Client: My target is the acyl-CoA thioester hydrolase YbgC from Alphaproteobacteria. The site combines a strand, a helix and nearby loops.

Target sequence: MDGTFHDKIHRLELRVYYEDTDFSGVVYHANYLKFAERGRSGFLRLAGVVHSDLLAQTPPLAFVVRAMKIDFVAPARIDDVLEVDTIFTTARGPRLTAVQTIRCARRLLWSAEIDAACIDLDGKPRRMPADTAEKMASWLVEQPPDFTKLQTSEGK

Starting minibinder: GLPVDVAKKALRDSHERFLKVNGWEAVKPPEIELLEKTEEYVILKLHALAYYHDYPGGEIVNLEINGIFKIIKDKDGNPVVFILKLEIKVTN

Folding the sequences together gives this model.
Amino acid sequence: MDGTFHDKIHRLELRVYYEDTDFSGVVYHANYLKFAERGRSGFLRLAGVVHSDLLAQTPPLAFVVRAMKIDFVAPARIDDVLEVDTIFTTARGPRLTAVQTIRCARRLLWSAEIDAACIDLDGKPRRMPADTAEKMASWLVEQPPDFTKLQTSEGK
Amino acid sequence: GLPVDVAKKALRDSHERFLKVNGWEAVKPPEIELLEKTEEYVILKLHALAYYHDYPGGEIVNLEINGIFKIIKDKDGNPVVFILKLEIKVTN
């Protein structure tokens, strides 16, 4: 439901359904953003960072994505099982950053760098709660290896 | 090969659909620049400004979108848009 951890890497498995594909016969590119969001949410929940607890703060808080840098490497297709992998790299002050990949059968399809911020309901950046930062601290990988090249780094 | 104007129109149409799926509105038509043309494909750069309203009580969220796209002609002669890179950034 929320994925699993292998070391500090979170993995969520998803099946591509017919409704995820468009007229071209492959996954519509906007849906990768949705798959990635589910991966990040699963990571956070398992780490003990719950959206409703943040909304209960004074002022109410939420994490929102402020920037994404995305590479679309290869398409996913109907019935593919996707592996959404997430590493968080920063969680301090208002800033929460991550790197993500989506693979099928170990083949890289998609990757992204995610820059998110903790904000109040007016959209103003706010320091995340200290316990939120503490919960994330043991999970961070501050200088991850190049996540996209682990399977393709063979001396070419 | 694929005429550049046909490729640009295909990209504009694909971009409009992308905004609708995400619930975003365009500020203005996207700017599209030719990067490369061969007999087999056209590479286009897109720059766009969009916005949406965040969750209840939120203000307008402004977005800057930059992308690199490859457009080819399928076996029936129709343009097909492939996205190569995409950057989306909040600019508030």

Consultant: The binder's fourth strand pairs with target residues R66 to F72, while its first helix lies against target Y28 to L33. All structures and binding effects here come from computation rather than measurement.

Client: With that as the baseline, what does V21M/L86W do? Binder V21 rests against target Y28 and A30, and binder L86 against target I70 and F72.

Consultant: The design ranks lower, with no reliable pose. Either larger side chain could crowd the interface, but their effects can't be separated.

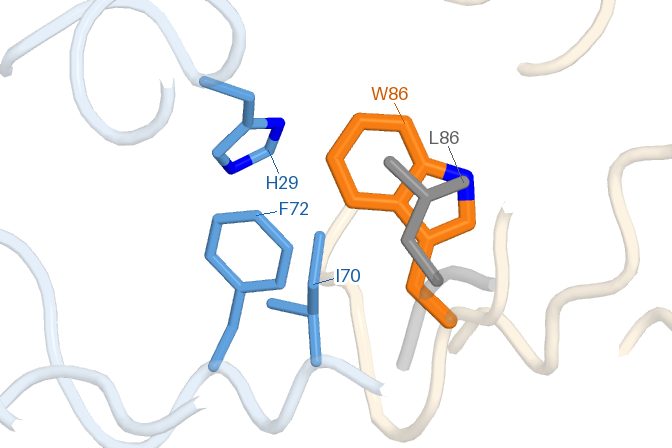
L86W near target H29, I70 and F72, with the old side chain gray, the new one orange and target residues blue. Dashes in these pictures mark polar contacts in a single prediction; the text follows the consensus of the predictions, so the two can differ.

Client: Binder L86 also shares a backbone hydrogen bond with target I70. What about L86P?

Consultant: Predicted affinity falls, and the binder's placement becomes uncertain. Proline lacks a backbone NH and fits strands poorly, so it probably disrupts the pairing.

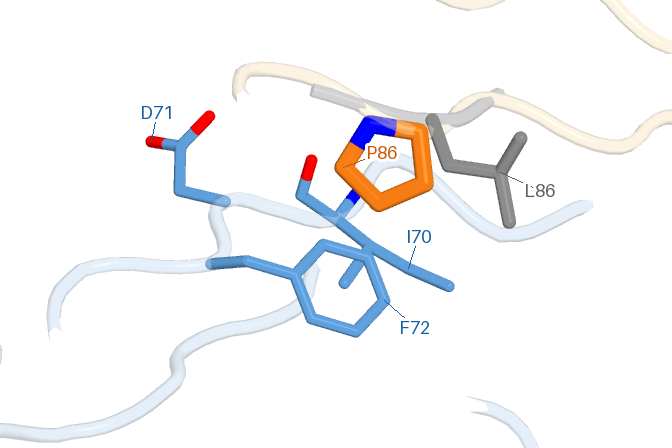
L86P laid onto the earlier pose, beside target I70, D71 and F72.

Client: And R17Y, where the binder's helix meets target Y28?

Consultant: It is predicted to diminish binding. No dependable pose shows why, though a rigid ring may fit less easily than a flexible chain.

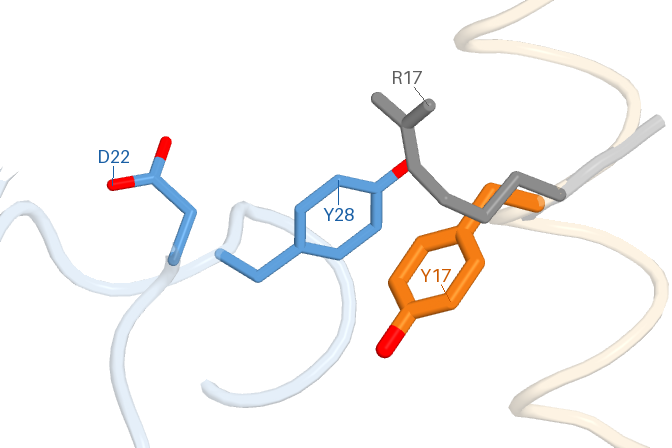
R17Y with target D22 and Y28.

Client: How does F18T/N92Q fare? Binder F18 covers target H29, A30 and L33 and has a backbone hydrogen bond to Y28. The binder's terminal N92 grazes target R66.

Consultant: Predicted binding is reduced, so the start remains the baseline. The pose is uncertain. Losing the ring is a plausible cause, but neither substitution is tested alone.

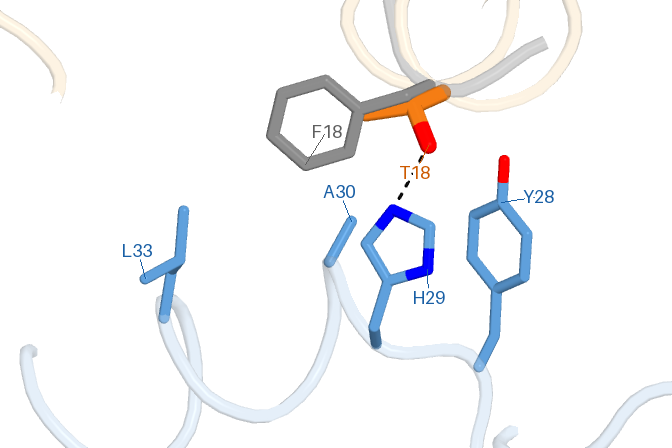
F18T among target Y28, H29, A30 and L33.

Client: On the binder's pairing strand, K89 touches target A67. What happens with K89R?

Consultant: Predicted affinity rises, and this becomes the baseline. Arginine keeps both the positive charge and the A67 contact, so the contacts don't explain the gain.

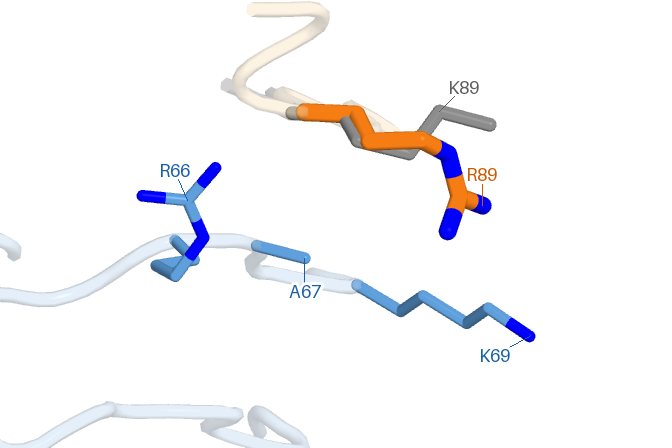
K89R beside target R66, A67 and K69.

Client: What about N22L? That helix asparagine only brushes target A30 and L33.

Consultant: It ranks far higher and is carried forward. Leucine settles against target A30 and K34. The alanine methyl and lysine's hydrocarbon stem probably suit a nonpolar neighbour better than an amide, which is costly to strip of water.

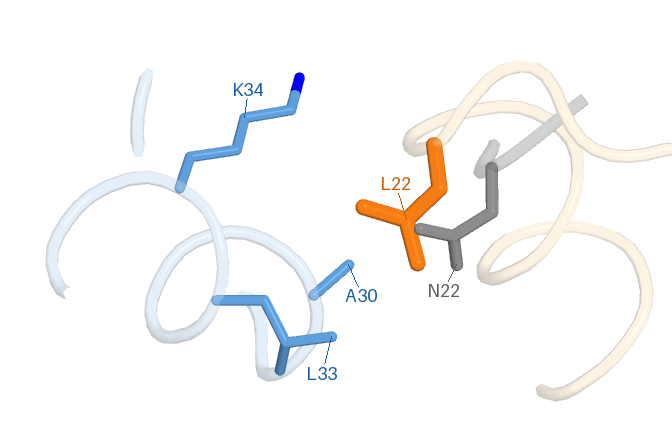
N22L with target A30, L33 and K34.

Client: With binder L22 against target A30 and K34, and binder N92 grazing target R66, what does L22Y/N92W do?

Consultant: Predicted affinity falls sharply. Yet tyrosine touches target A30, L33 and K34 and hydrogen-bonds to the A30 backbone, while tryptophan reaches target V64, R66, I119 and G123, bonding to the G123 backbone. Binder V21 loses its backbone hydrogen bond to target K34, so the bulk may unsettle the helix. Either substitution could be responsible.

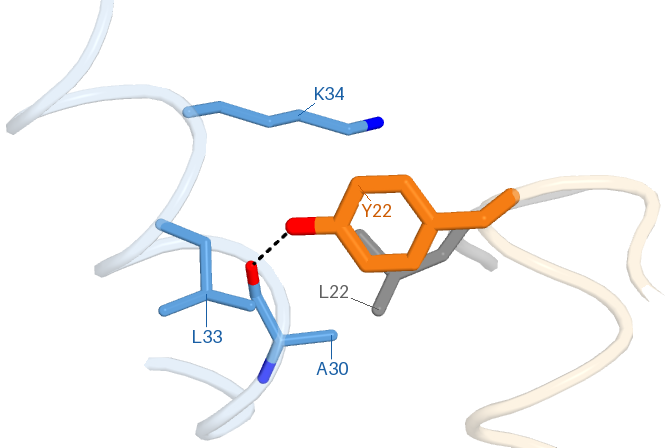
L22Y with target A30, L33 and K34.

Client: Binder I88 pairs its backbone with target M68. How does I88V compare?

Consultant: Predicted binding is essentially unchanged, and the baseline keeps isoleucine. Valine preserves the pairing and nestles against M68. Both residues are beta-branched and favor strands, which may make them interchangeable here.

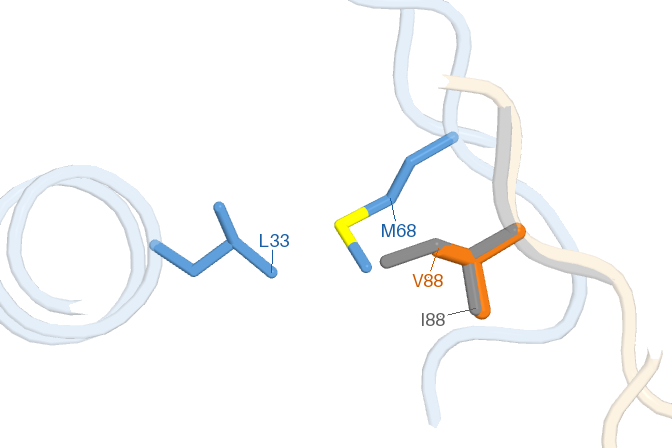
I88V near target L33 and M68.

Client: And R17A/K85L? Binder R17 now only skims target Y28, while K85 on the binder's strand forms a salt bridge with target D71.

Consultant: That design ranks lower. Alanine makes no lasting contact, and leucine trades the salt bridge for a faint touch on target I70. Backbone hydrogen bonds also disappear from binder S14 and F18 to target Y28, and from binder L84 to target F72. The lost charge pair may matter, though its effect isn't isolated.

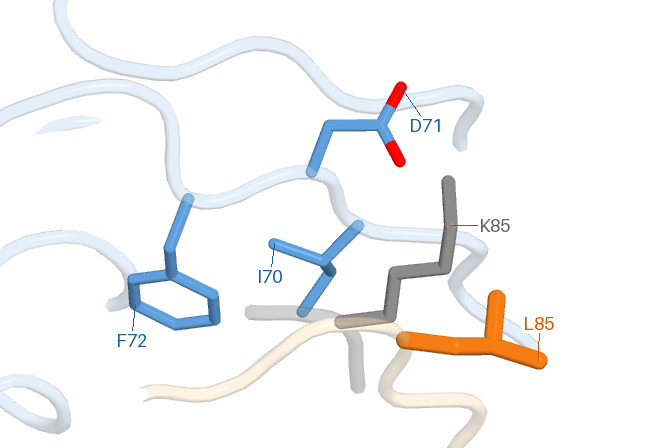
K85L beside target I70, D71 and F72.

Client: Binder E87 lies against target K69 across the paired strands. What does E87W do?

Consultant: It leaves predicted affinity about level, so glutamate stays. Tryptophan also lies against K69, suggesting that a negative charge isn't required here.

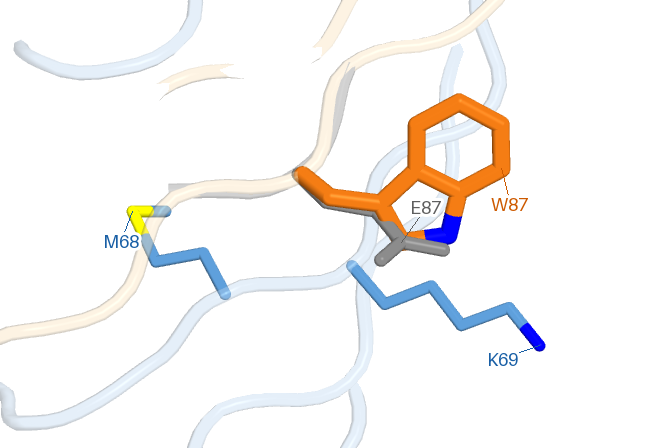
E87W with target M68 and K69.

Client: What about F18W/N92Y? Binder F18 contacts target Y28, H29 and A30, and binder N92 has its light contact with target R66.

Consultant: Predicted binding is greatly reduced. Tryptophan spreads over target Y28, H29, A30 and L33, and tyrosine reaches target V64, I119 and G123. Packing grows elsewhere too, but binder S14 loses its hydrogen bond to target Y28. Like L22Y/N92W, this design enlarges a helix residue and puts an aromatic at position 92, so either feature could be the liability.

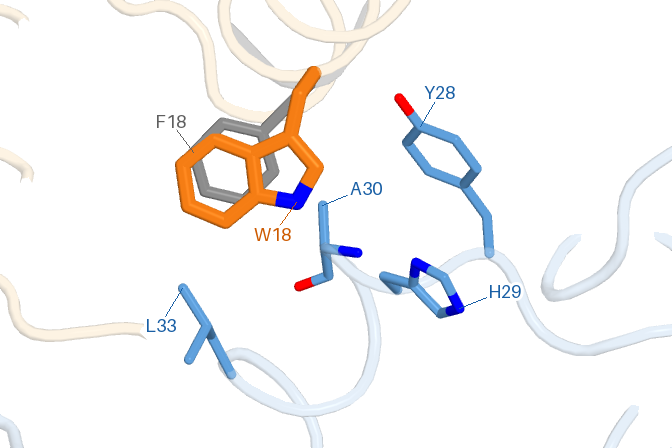
F18W among target Y28, H29, A30 and L33.

Client: How about V21R/L86Y? Binder V21 meets target Y28, A30 and K34, and binder L86 still sits on target I70 and F72.

Consultant: The pair is predicted to diminish binding. Both positions keep their contacts, and arginine adds a hydrogen bond to target Y28. However, binder S14 and F18 lose their backbone bonds to Y28, as does binder L84 to target F72. The larger side chains may nudge the surfaces out of alignment.

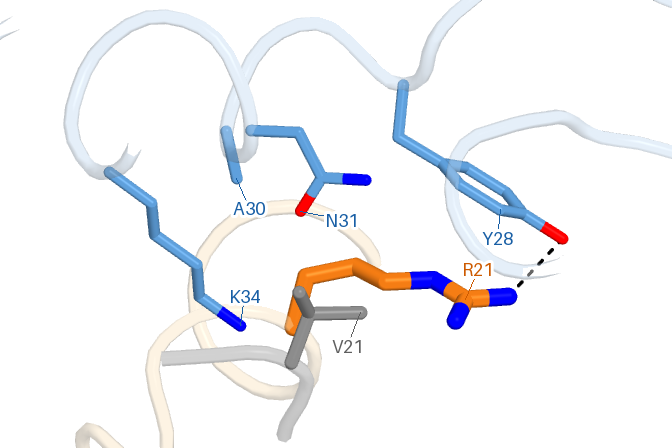
V21R near target Y28, A30, N31 and K34.

Client: Returning to the binder glutamate beside target K69, what does E87R do?

Consultant: Predicted affinity falls. Arginine still touches K69 but brings two positive charges together. Since neutral tryptophan is tolerated, repulsion is a likelier cause than size or loss of the acid.

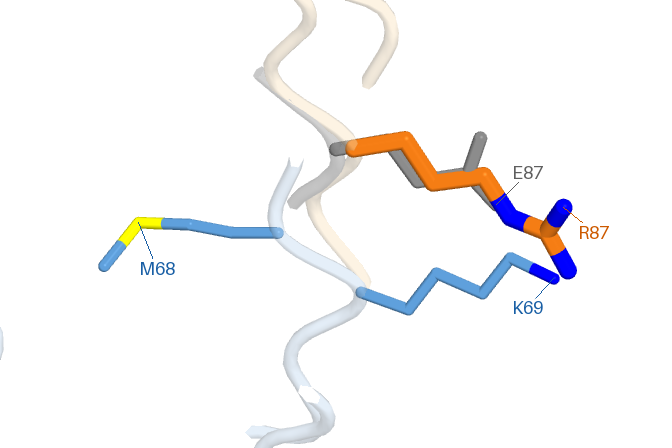
E87R with target M68 and K69.

Client: And E59P/I83A? E59, in a binder loop, sits near the similarly charged target D122. I83, on the binder's strand, contacts target H29 and F72.

Consultant: This design ranks far higher, and both substitutions join the baseline. Proline rests on D122 without the like charge, while alanine keeps the contacts with H29 and F72. Binder F69 now reaches target H29, and binder L22 reaches target L33. Relieved repulsion and a closer fit around the smaller residue are both plausible, but neither can take sole credit.

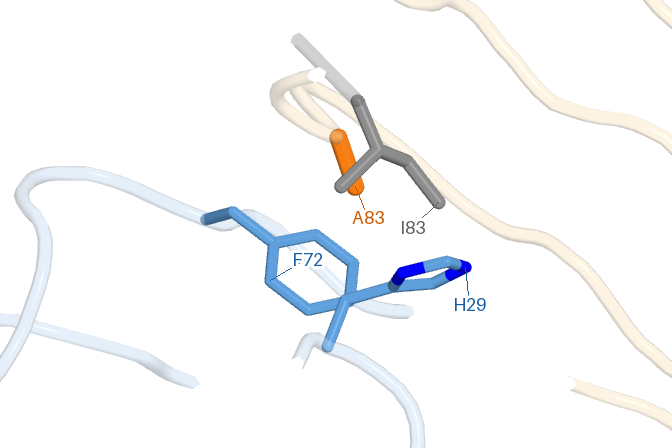
I83A beside target H29 and F72.

Client: In this baseline, binder R17 leans on target Y28. What happens with R17E?

Consultant: Predicted binding is about the same, so arginine stays. Glutamate leans on Y28 too, suggesting that this contact depends more on a flexible side chain than on its charge.

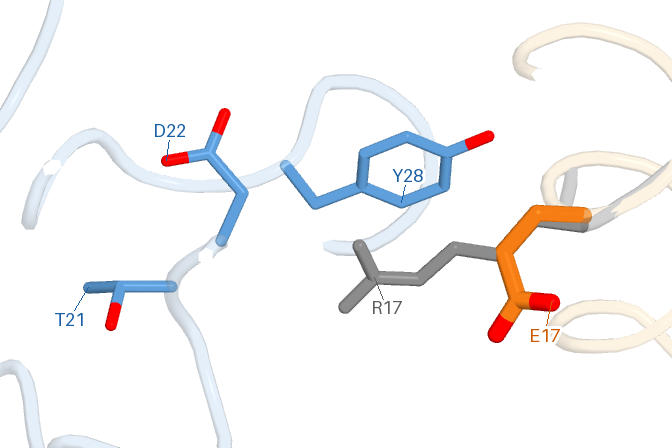
R17E near target T21, D22 and Y28.

Client: What about S14L/G23A? S14 in the binder's helix has a backbone hydrogen bond to target Y28, and G23 in the following loop has no stable target contact.

Consultant: Predicted affinity falls steeply, and the pose shifts. Leucine occupies target H29 and A30, while binder F18 loses both, along with its bond to Y28, and meets target L33 instead. Alanine makes no lasting contact. Leucine may be displacing F18, although replacing glycine could also strain the loop.

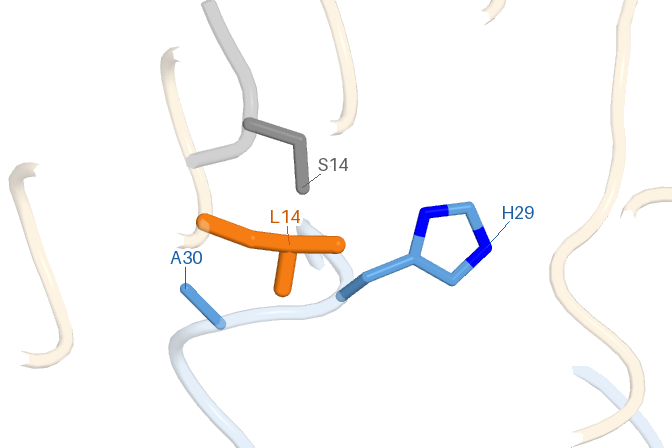
S14L beside target H29 and A30, with the old binder laid onto the new pose.

Client: Binder L84 pairs its backbone with target F72. How does L84V fare?

Consultant: It ranks about level, and leucine is kept. Valine makes the same backbone bond, which probably depends little on this side-chain difference.

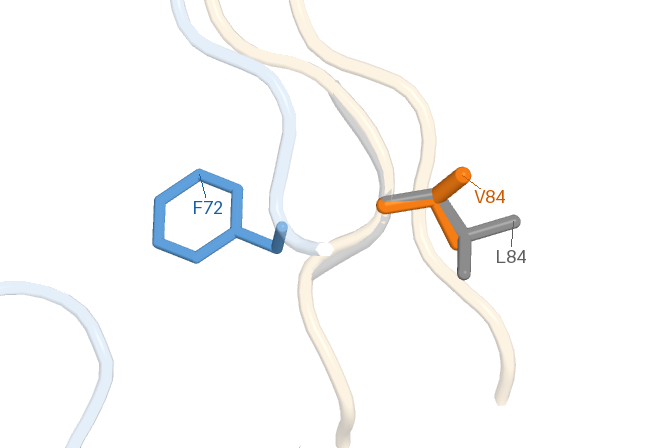
L84V beside target F72.

Client: Which design is best overall?

Consultant: The one carrying N22L/E59P/I83A/K89R. It ranks far higher than the start, and its interface is predicted with confidence.

Its sequence is: GLPVDVAKKALRDSHERFLKVLGWEAVKPPEIELLEKTEEYVILKLHALAYYHDYPGGPIVNLEINGIFKIIKDKDGNPVVFALKLEIRVTN

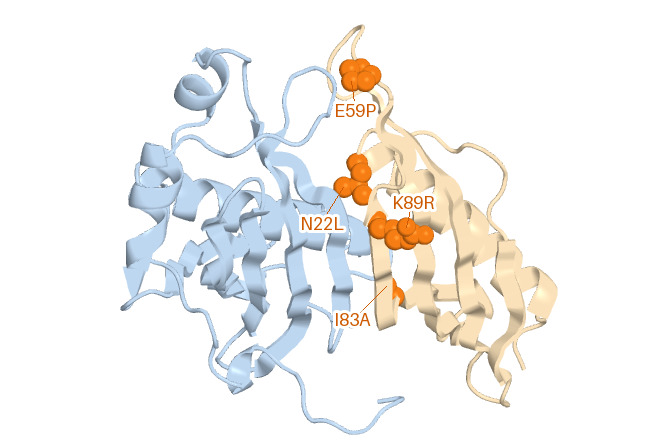
The whole final complex, with the target pale blue, the binder pale orange and side chains that differ from the start as orange spheres.

Client: So what does this target want from a binder?

Consultant: The predictions favor an intact strand, with binder positions 84, 86, 88 and 90 pairing to target F72, I70, M68 and R66. Leucine suits 86, while valine is tolerated at 84 or 88. Along that strand, they favor keeping lysine at 85 opposite target D71, and choosing arginine at 89.

On the binder's helix, they favor nonpolar side chains against target Y28 to K34: leucine at 22, with F18, V21 and the small S14 retained. Position 17 accepts either charge. Proline at 59 beside target D122 and alanine at 83 beside target H29 and F72 are favored as a pair.

They argue against proline at 86, tyrosine at 17 and a positive charge at 87. Extra bulk at 14, 18, 21, 22, 86 or 92 also looks risky, though that evidence comes only from paired substitutions. On this surface, added contacts can accompany lower predicted affinity when existing backbone hydrogen bonds are lost.